# Reading an antibody interface on ParB

A surface that mixes nonpolar side chains with charges of both signs poses a chemical problem: a binder has to cover the greasy parts without stripping water from a charge and leaving it unpartnered. The site considered here, on the chromosome partitioning protein ParB from Machinavirus, was such a surface. The sequence used may represent just one domain of the protein.

Target: MGTYREGPESTVTHRSHDYSVDALLDIAERHSLVQIPVSRIEWILNETTLDDERVKNADTDYPIIVLHEGSLYIVLDGAHRLAKAVAEGRDTIAAKILVPANLPKPVR

Starting antibody Fv: VH: QVQLVQSGAEVRKPGASVKVSCKASGDNFRKIAISWVRQAPGQGLEWMGSIFILYKMRAYAQKFQGRVTITADESTSTAYMELSSLRSEDTAIYYCARADDLDYRIDSWGKGTLVTVSS VL: DIQMTQSPSTLSASIGDRVTITCRASEGIEDYLAWYQQKPGKAPKLLIYKASNLESGAPSRFSGSGSGTDFTLTISSLQPDDFATYYCQQYYSPRFTFGGGTKLEIK

Backbone model:
Amino acid sequence: MGTYREGPESTVTHRSHDYSVDALLDIAERHSLVQIPVSRIEWILNETTLDDERVKNADTDYPIIVLHEGSLYIVLDGAHRLAKAVAEGRDTIAAKILVPANLPKPVR
Amino acid sequence: QVQLVQSGAEVRKPGASVKVSCKASGDNFRKIAISWVRQAPGQGLEWMGSIFILYKMRAYAQKFQGRVTITADESTSTAYMELSSLRSEDTAIYYCARADDLDYRIDSWGKGTLVTVSS
Amino acid sequence: DIQMTQSPSTLSASIGDRVTITCRASEGIEDYLAWYQQKPGKAPKLLIYKASNLESGAPSRFSGSGSGTDFTLTISSLQPDDFATYYCQQYYSPRFTFGGGTKLEIK
């Protein structure tokens, strides 16, 4: 299962640093595809502003990218895909799991 | 030893809001999470939400989503919980509780703040 | 949210008894399960974390077991100080949930 690429200029902010989504996707290509329980990661949606149309059109066949830091699983890419999986009542979602040492050099 | 000092008891009418504070003493406020748990008279513990301070992220119980707002002020090491559109069934003791940064288990509790909502 | 079903809701027991309280999760939570003790008019106090680890300062007569969905708190020989309400709580998800509580009363 390959990763989804939305566009070359996307970034995600984590702990005051911005990371290129393309760089995250490149790193994630080397990681195993796993299934993560939705209950472990859905909490992030409380803090994520989501576009309803993008949720509706999201393709959950593409794995999300998740950072495992401490005891938390934090979505780095694929919040709209996660929201769709939650709305569909799915128990698990396909993901690639990174740890802090895997993070690329931030762009800012 | 972490100590959690909560603001004093509050009385409110239905439809009002209440804001409870929780000042944490001890090391490294930035690395902990603060959880808010309430207990109505004669009832069990009910988790309302948490703030993960380092990440500036919050989790809320679905029951309270839209009515509860949890914030923190790092400069004063104080967390806040605000509950809006109060009803009589919101009468409860409201606890703040500290969770450590490793697995975020709750390991310390404040003494609680009684909030009474009466007509 | 993950539902935590605790049983029994009330338990009557005598000093010296072995007491067992159970907690069931609606889905697998691995071992991310805590037990709390609460006495009337007081805040809860952590007894057990990660299903089986005794919190520093908690009496050794308390033990916890289980993983996945089924968990047990055991008091090996009940003491007067143990009459309280006990709650389980999952922290597998950052959306924490508590069990309904077990009130342990003197028989």

All structures and outcomes were computed, so every effect on binding is a prediction that no experiment has checked. Each mutant was built from, and compared with, the best design up to that point, called the template. Antibody residues carry the prefix VH or VL and are numbered sequentially along each chain; residues without a prefix belong to the target.

## The acidic face of the helix

The first substitution, VL arginine 95 to glutamine, ranked far worse. In the template this CDR-L3 arginine formed a salt bridge with Glu42. Glutamine can hydrogen-bond but has no charge, which may have mattered beside an acid. The mutant could not be placed reliably on the target, so its contacts were unknown.

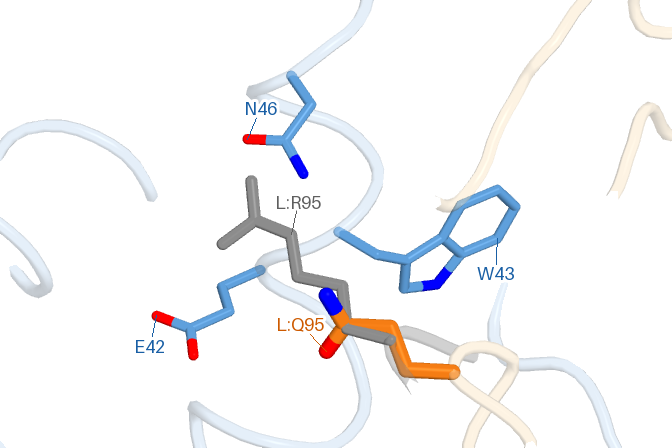
VL arginine 95 to glutamine beside Glu42, Trp43 and Asn46, with the old side chain gray, the new one orange and target residues blue. Dashes in these pictures mark polar contacts in a single prediction; the text counts only contacts that most of the models share.

Changing VH arginine 58 to tyrosine also ranked far worse. This CDR-H2 arginine had lain against Glu47 and paired with its charge, something a neutral ring cannot reproduce. Again the modelled complex was too uncertain to interpret.

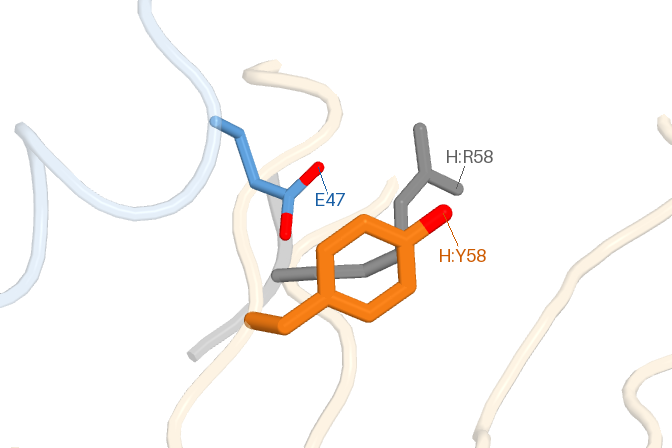
VH arginine 58 to tyrosine, near Glu47.

## CDR-H2 and the nonpolar patch

VH methionine 57 to leucine ranked better and became the template. Methionine had rested on Trp43 and Ile44; leucine kept both and also reached Ile74. Its branched, less flexible side chain probably fitted this hydrophobic cluster more snugly. VH Tyr60 and VH Gln65 also settled against Asn46, although VH Leu102 lost a backbone hydrogen bond to Ser71.

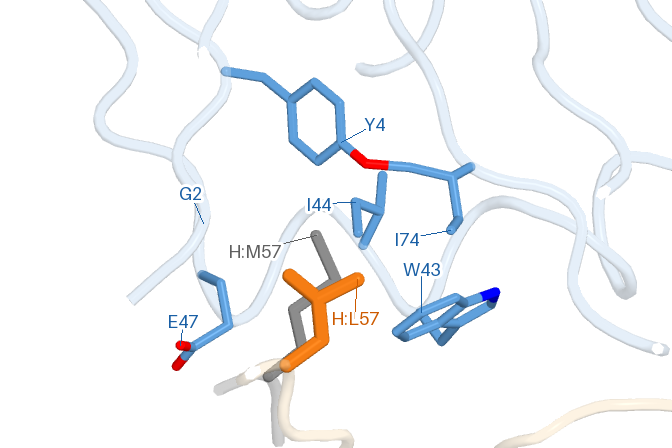
VH methionine 57 to leucine, with Trp43, Ile44, Glu47 and Ile74.

With VH phenylalanine 52 to methionine, the design ranked worse. In this template the ring touched Leu72, whereas methionine touched both Leu72 and Trp43. However, VH Tyr60 lost its hold on Asn46, and VL Ile2 left Ser39. A rigid ring may have supported the surrounding interface better than a flexible chain.

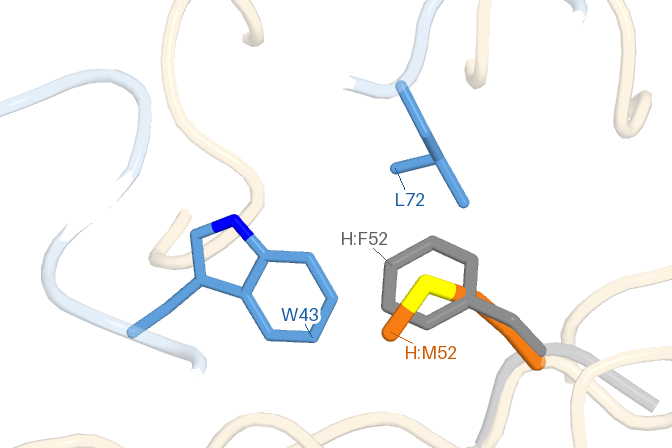
VH phenylalanine 52 to methionine, next to Trp43 and Leu72.

Shortening VH leucine 54 to alanine left the ranking about the same. Leucine had leaned on Arg15 and alanine only grazed it, suggesting that this contact contributed little. The template kept leucine.

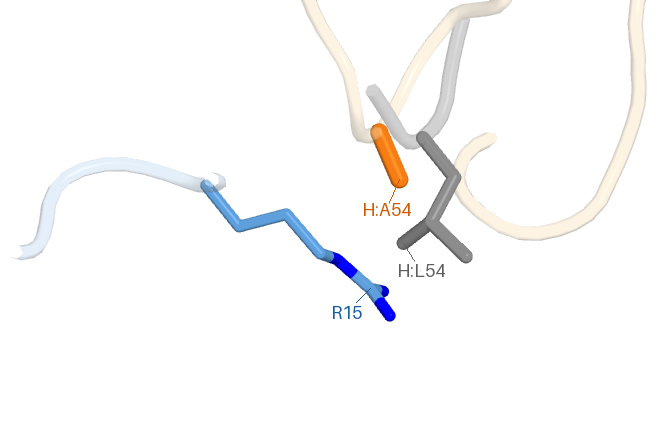
VH leucine 54 to alanine, beside Arg15.

## CDR-L3 and its neighbouring loops

A mutant combining VH phenylalanine 52 to leucine with VL tyrosine 92 to tryptophan ranked far worse. The original rings had met Leu72 and Arg40, respectively. One side chain shrank while the other grew, but with no trustworthy model of the complex and neither substitution tested alone, the cause remained open.

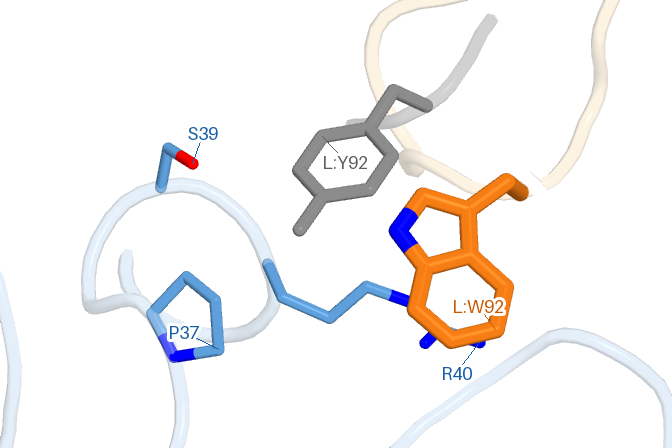
VL tyrosine 92 to tryptophan, near Pro37, Ser39 and Arg40.

VL serine 93 to glutamine, together with VL arginine 95 to tyrosine, ranked far worse as well. Glutamine preserved serine's hydrogen bond to the Ser39 backbone. Tyrosine hydrogen-bonded to Asn46, but arginine's salt bridge to Glu42 and contact with Trp43 were gone. The antibody shifted, gaining polar contacts with Arg15 and Glu69 while VH Tyr55 lost much of its packing. The result agreed with a preference for arginine at VL 95, although the other substitution may have contributed.

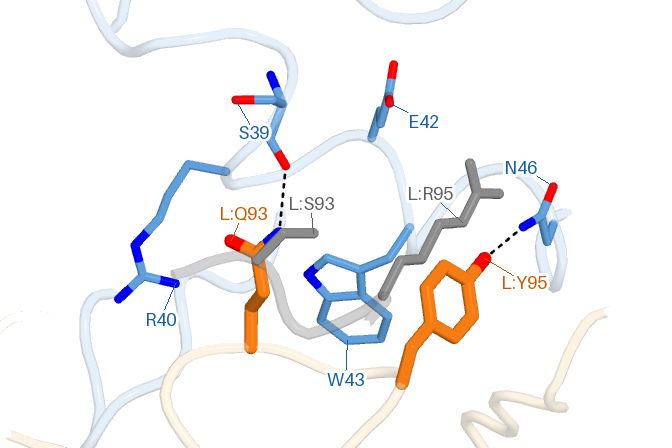
VL serine 93 to glutamine and VL arginine 95 to tyrosine, with Ser39, Arg40, Glu42, Trp43 and Asn46.

Pairing VH aspartate 101 to threonine with VL glutamate 27 to histidine gave a mutant that ranked worse. The CDR-H3 aspartate had only brushed Ser71, while the CDR-L1 glutamate had hydrogen-bonded to Ser39. Neither replacement kept a consistent contact with the target. Losing that hydrogen bond was a plausible cost, but the two effects could not be separated.

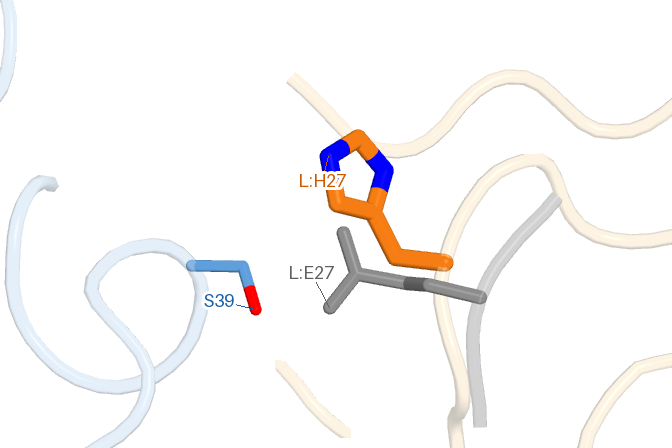
VL glutamate 27 to histidine, beside Ser39.

VL proline 94 to phenylalanine ranked far worse. Proline had sat against Trp43; phenylalanine kept that contact and extended to Ser71 and Leu72, while VH Gln65 lost its packing against Asn46. These contacts hardly explained so large a drop. Proline restricts the backbone, so it may have held CDR-L3 in shape, or the larger ring may have crowded the site.

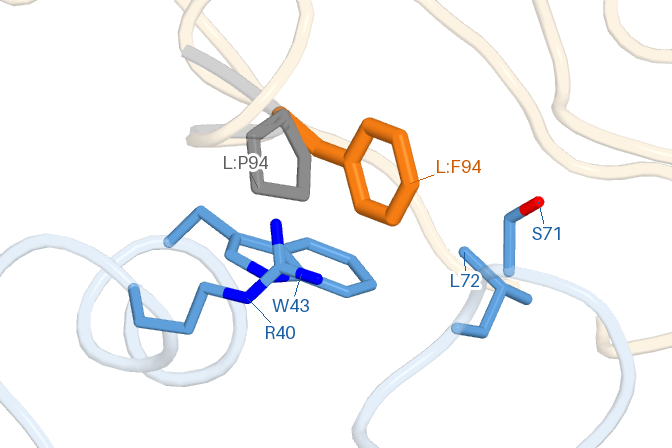
VL proline 94 to phenylalanine, among Arg40, Trp43, Ser71 and Leu72.

When VL tyrosine 92 was changed to glycine, the mutant ranked worse. The ring's packing against Arg40 gave way to a backbone hydrogen bond with the same residue. Across the interface, contacts with Glu47 grew, but VH Leu57 left Ile74 and VH Tyr60 left Asn46. Removing the side chain probably both uncovered Arg40 and loosened the loop.

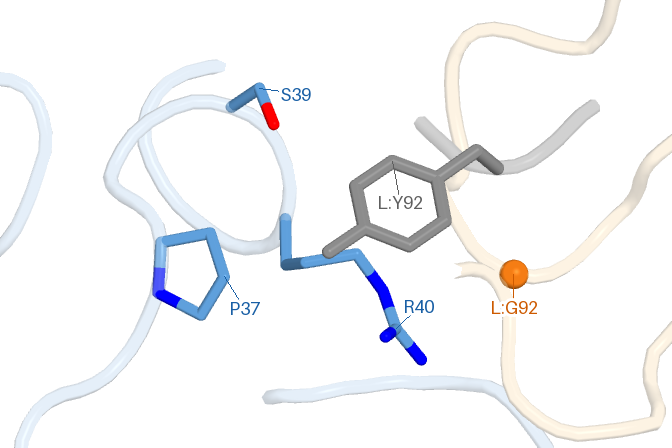
VL tyrosine 92 to glycine, near Pro37, Ser39 and Arg40.

## Facing Arg40 and Glu47

The substitution of VL tyrosine 32 to glutamate ranked far better and was carried forward. This CDR-L1 tyrosine had scarcely reached Arg40, whereas glutamate formed a salt bridge with it. A marginal neighbour thus became a complementary charge, the likeliest source of the gain. VH Tyr60 also met Glu47, and VH Gln65 hydrogen-bonded to the Asn46 backbone.

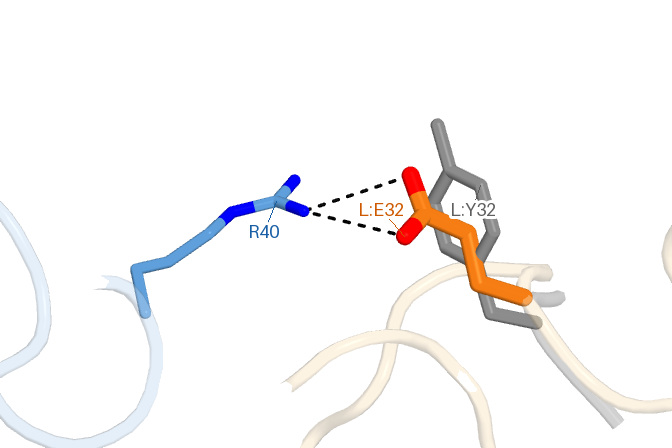
VL tyrosine 32 to glutamate, facing Arg40.

Against this new template, VH arginine 58 to leucine ranked worse. Leucine still lay against Glu47 but could not form the salt bridge. Taken with the earlier tyrosine mutant, this suggested that the position needed positive charge as well as bulk.

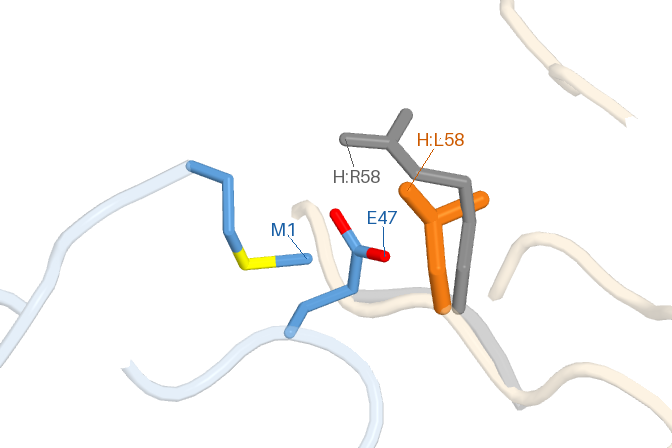
VH arginine 58 to leucine, with Met1 and Glu47.

## The strands and the Ser71 loop

VH leucine 54 to tyrosine ranked about level with the template and was not adopted. Tyrosine maintained the contact with Arg15 and added a hydrogen bond to it. Since alanine had also made little difference, this position was probably a tolerant edge, where a new hydrogen bond merely replaced one with water.

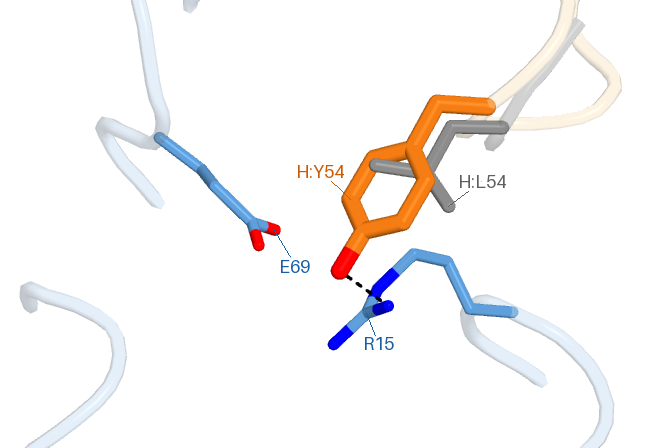
VH leucine 54 to tyrosine, near Arg15 and Glu69.

The mutant carrying VH lysine 56 to aspartate and VH tyrosine 104 to leucine ranked better, and both substitutions entered the template. Lysine had been at the fringe of Ser16, and aspartate was equally marginal near Glu47. In CDR-H3, tyrosine had covered Ser71 and Leu72, while leucine touched only Ser71. The recently gained contacts of VH Tyr60 with Glu47 and VH Gln65 with the Asn46 backbone disappeared. The contacts did not explain the improvement, and neither substitution could be credited alone.

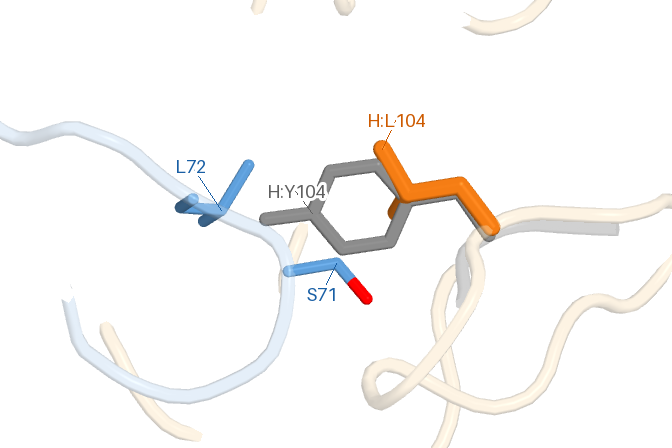
VH tyrosine 104 to leucine, beside Ser71 and Leu72.

VH tyrosine 55 to leucine ranked worse. Tyrosine had spanned His14, Arg15, Glu69, Leu72 and Ile74 and hydrogen-bonded to the Glu69 backbone. Leucine retained only Arg15 and Ile74. CDR-H3 rearranged its contacts, and VH Leu57 lost Ile74. A broad ring with a polar tip apparently suited this mixed surface better than a smaller hydrocarbon.

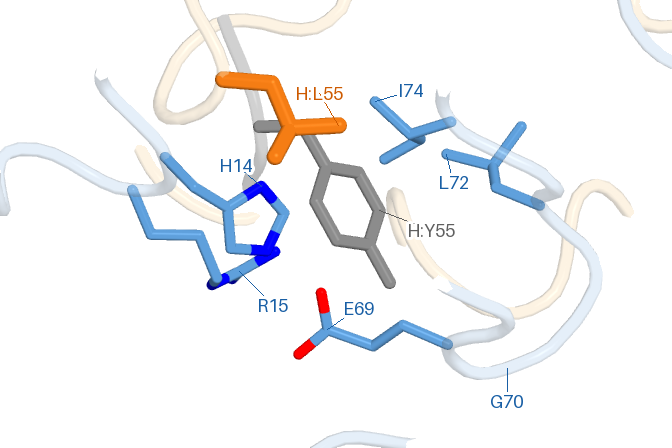
VH tyrosine 55 to leucine, among His14, Arg15, Glu69, Gly70, Leu72 and Ile74.

## The interface as a whole

The best design carried VH Asp56, VH Leu57, VH Leu104 and VL Glu32. It ranked far better than the starting antibody, and its interface was predicted with confidence.

Final design: VH: QVQLVQSGAEVRKPGASVKVSCKASGDNFRKIAISWVRQAPGQGLEWMGSIFILYDLRAYAQKFQGRVTITADESTSTAYMELSSLRSEDTAIYYCARADDLDLRIDSWGKGTLVTVSS VL: DIQMTQSPSTLSASIGDRVTITCRASEGIEDELAWYQQKPGKAPKLLIYKASNLESGAPSRFSGSGSGTDFTLTISSLQPDDFATYYCQQYYSPRFTFGGGTKLEIK

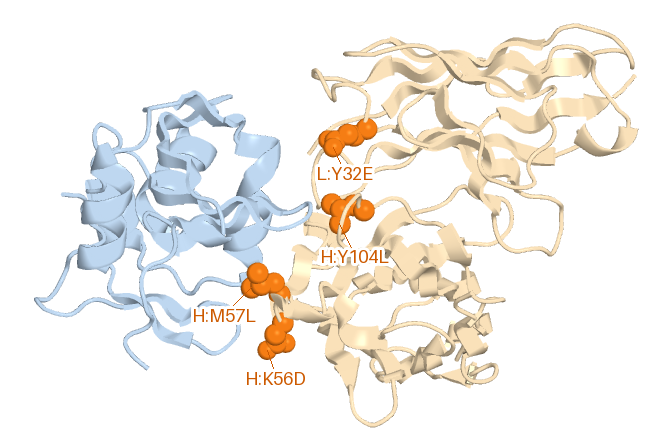
The final complex, with the target pale blue, the antibody pale orange and side chains that differ from the start shown as orange spheres.

For this target, the predictions favored nonpolar coverage of Trp43, Ile44, Leu72 and Ile74, supplied by a branched leucine at VH 57, aromatic rings at VH 52 and VH 55, and a compact proline at VL 94. Around that core, they favored matched charges: glutamate at VL 32 joining VL Glu30 at Arg40, with VL Tyr92 alongside, and arginine at VH 58 opposite Glu47. Arginine was also preferred at VL 95, although in the final model it contacted Trp43 and Asn46 instead of bridging to Glu42, so its value may not have been charge alone. Hydrogen bonds to Ser39, Asn46 and Ser71 completed the interface, while VH 54 tolerated small and large side chains.

The predictions argued against neutral replacements for those arginines, against giving up the rings at VH 52, VH 55 or VL 92, and against a bulky ring at VL 94. Touching more of the target was not in itself enough to make a design rank better.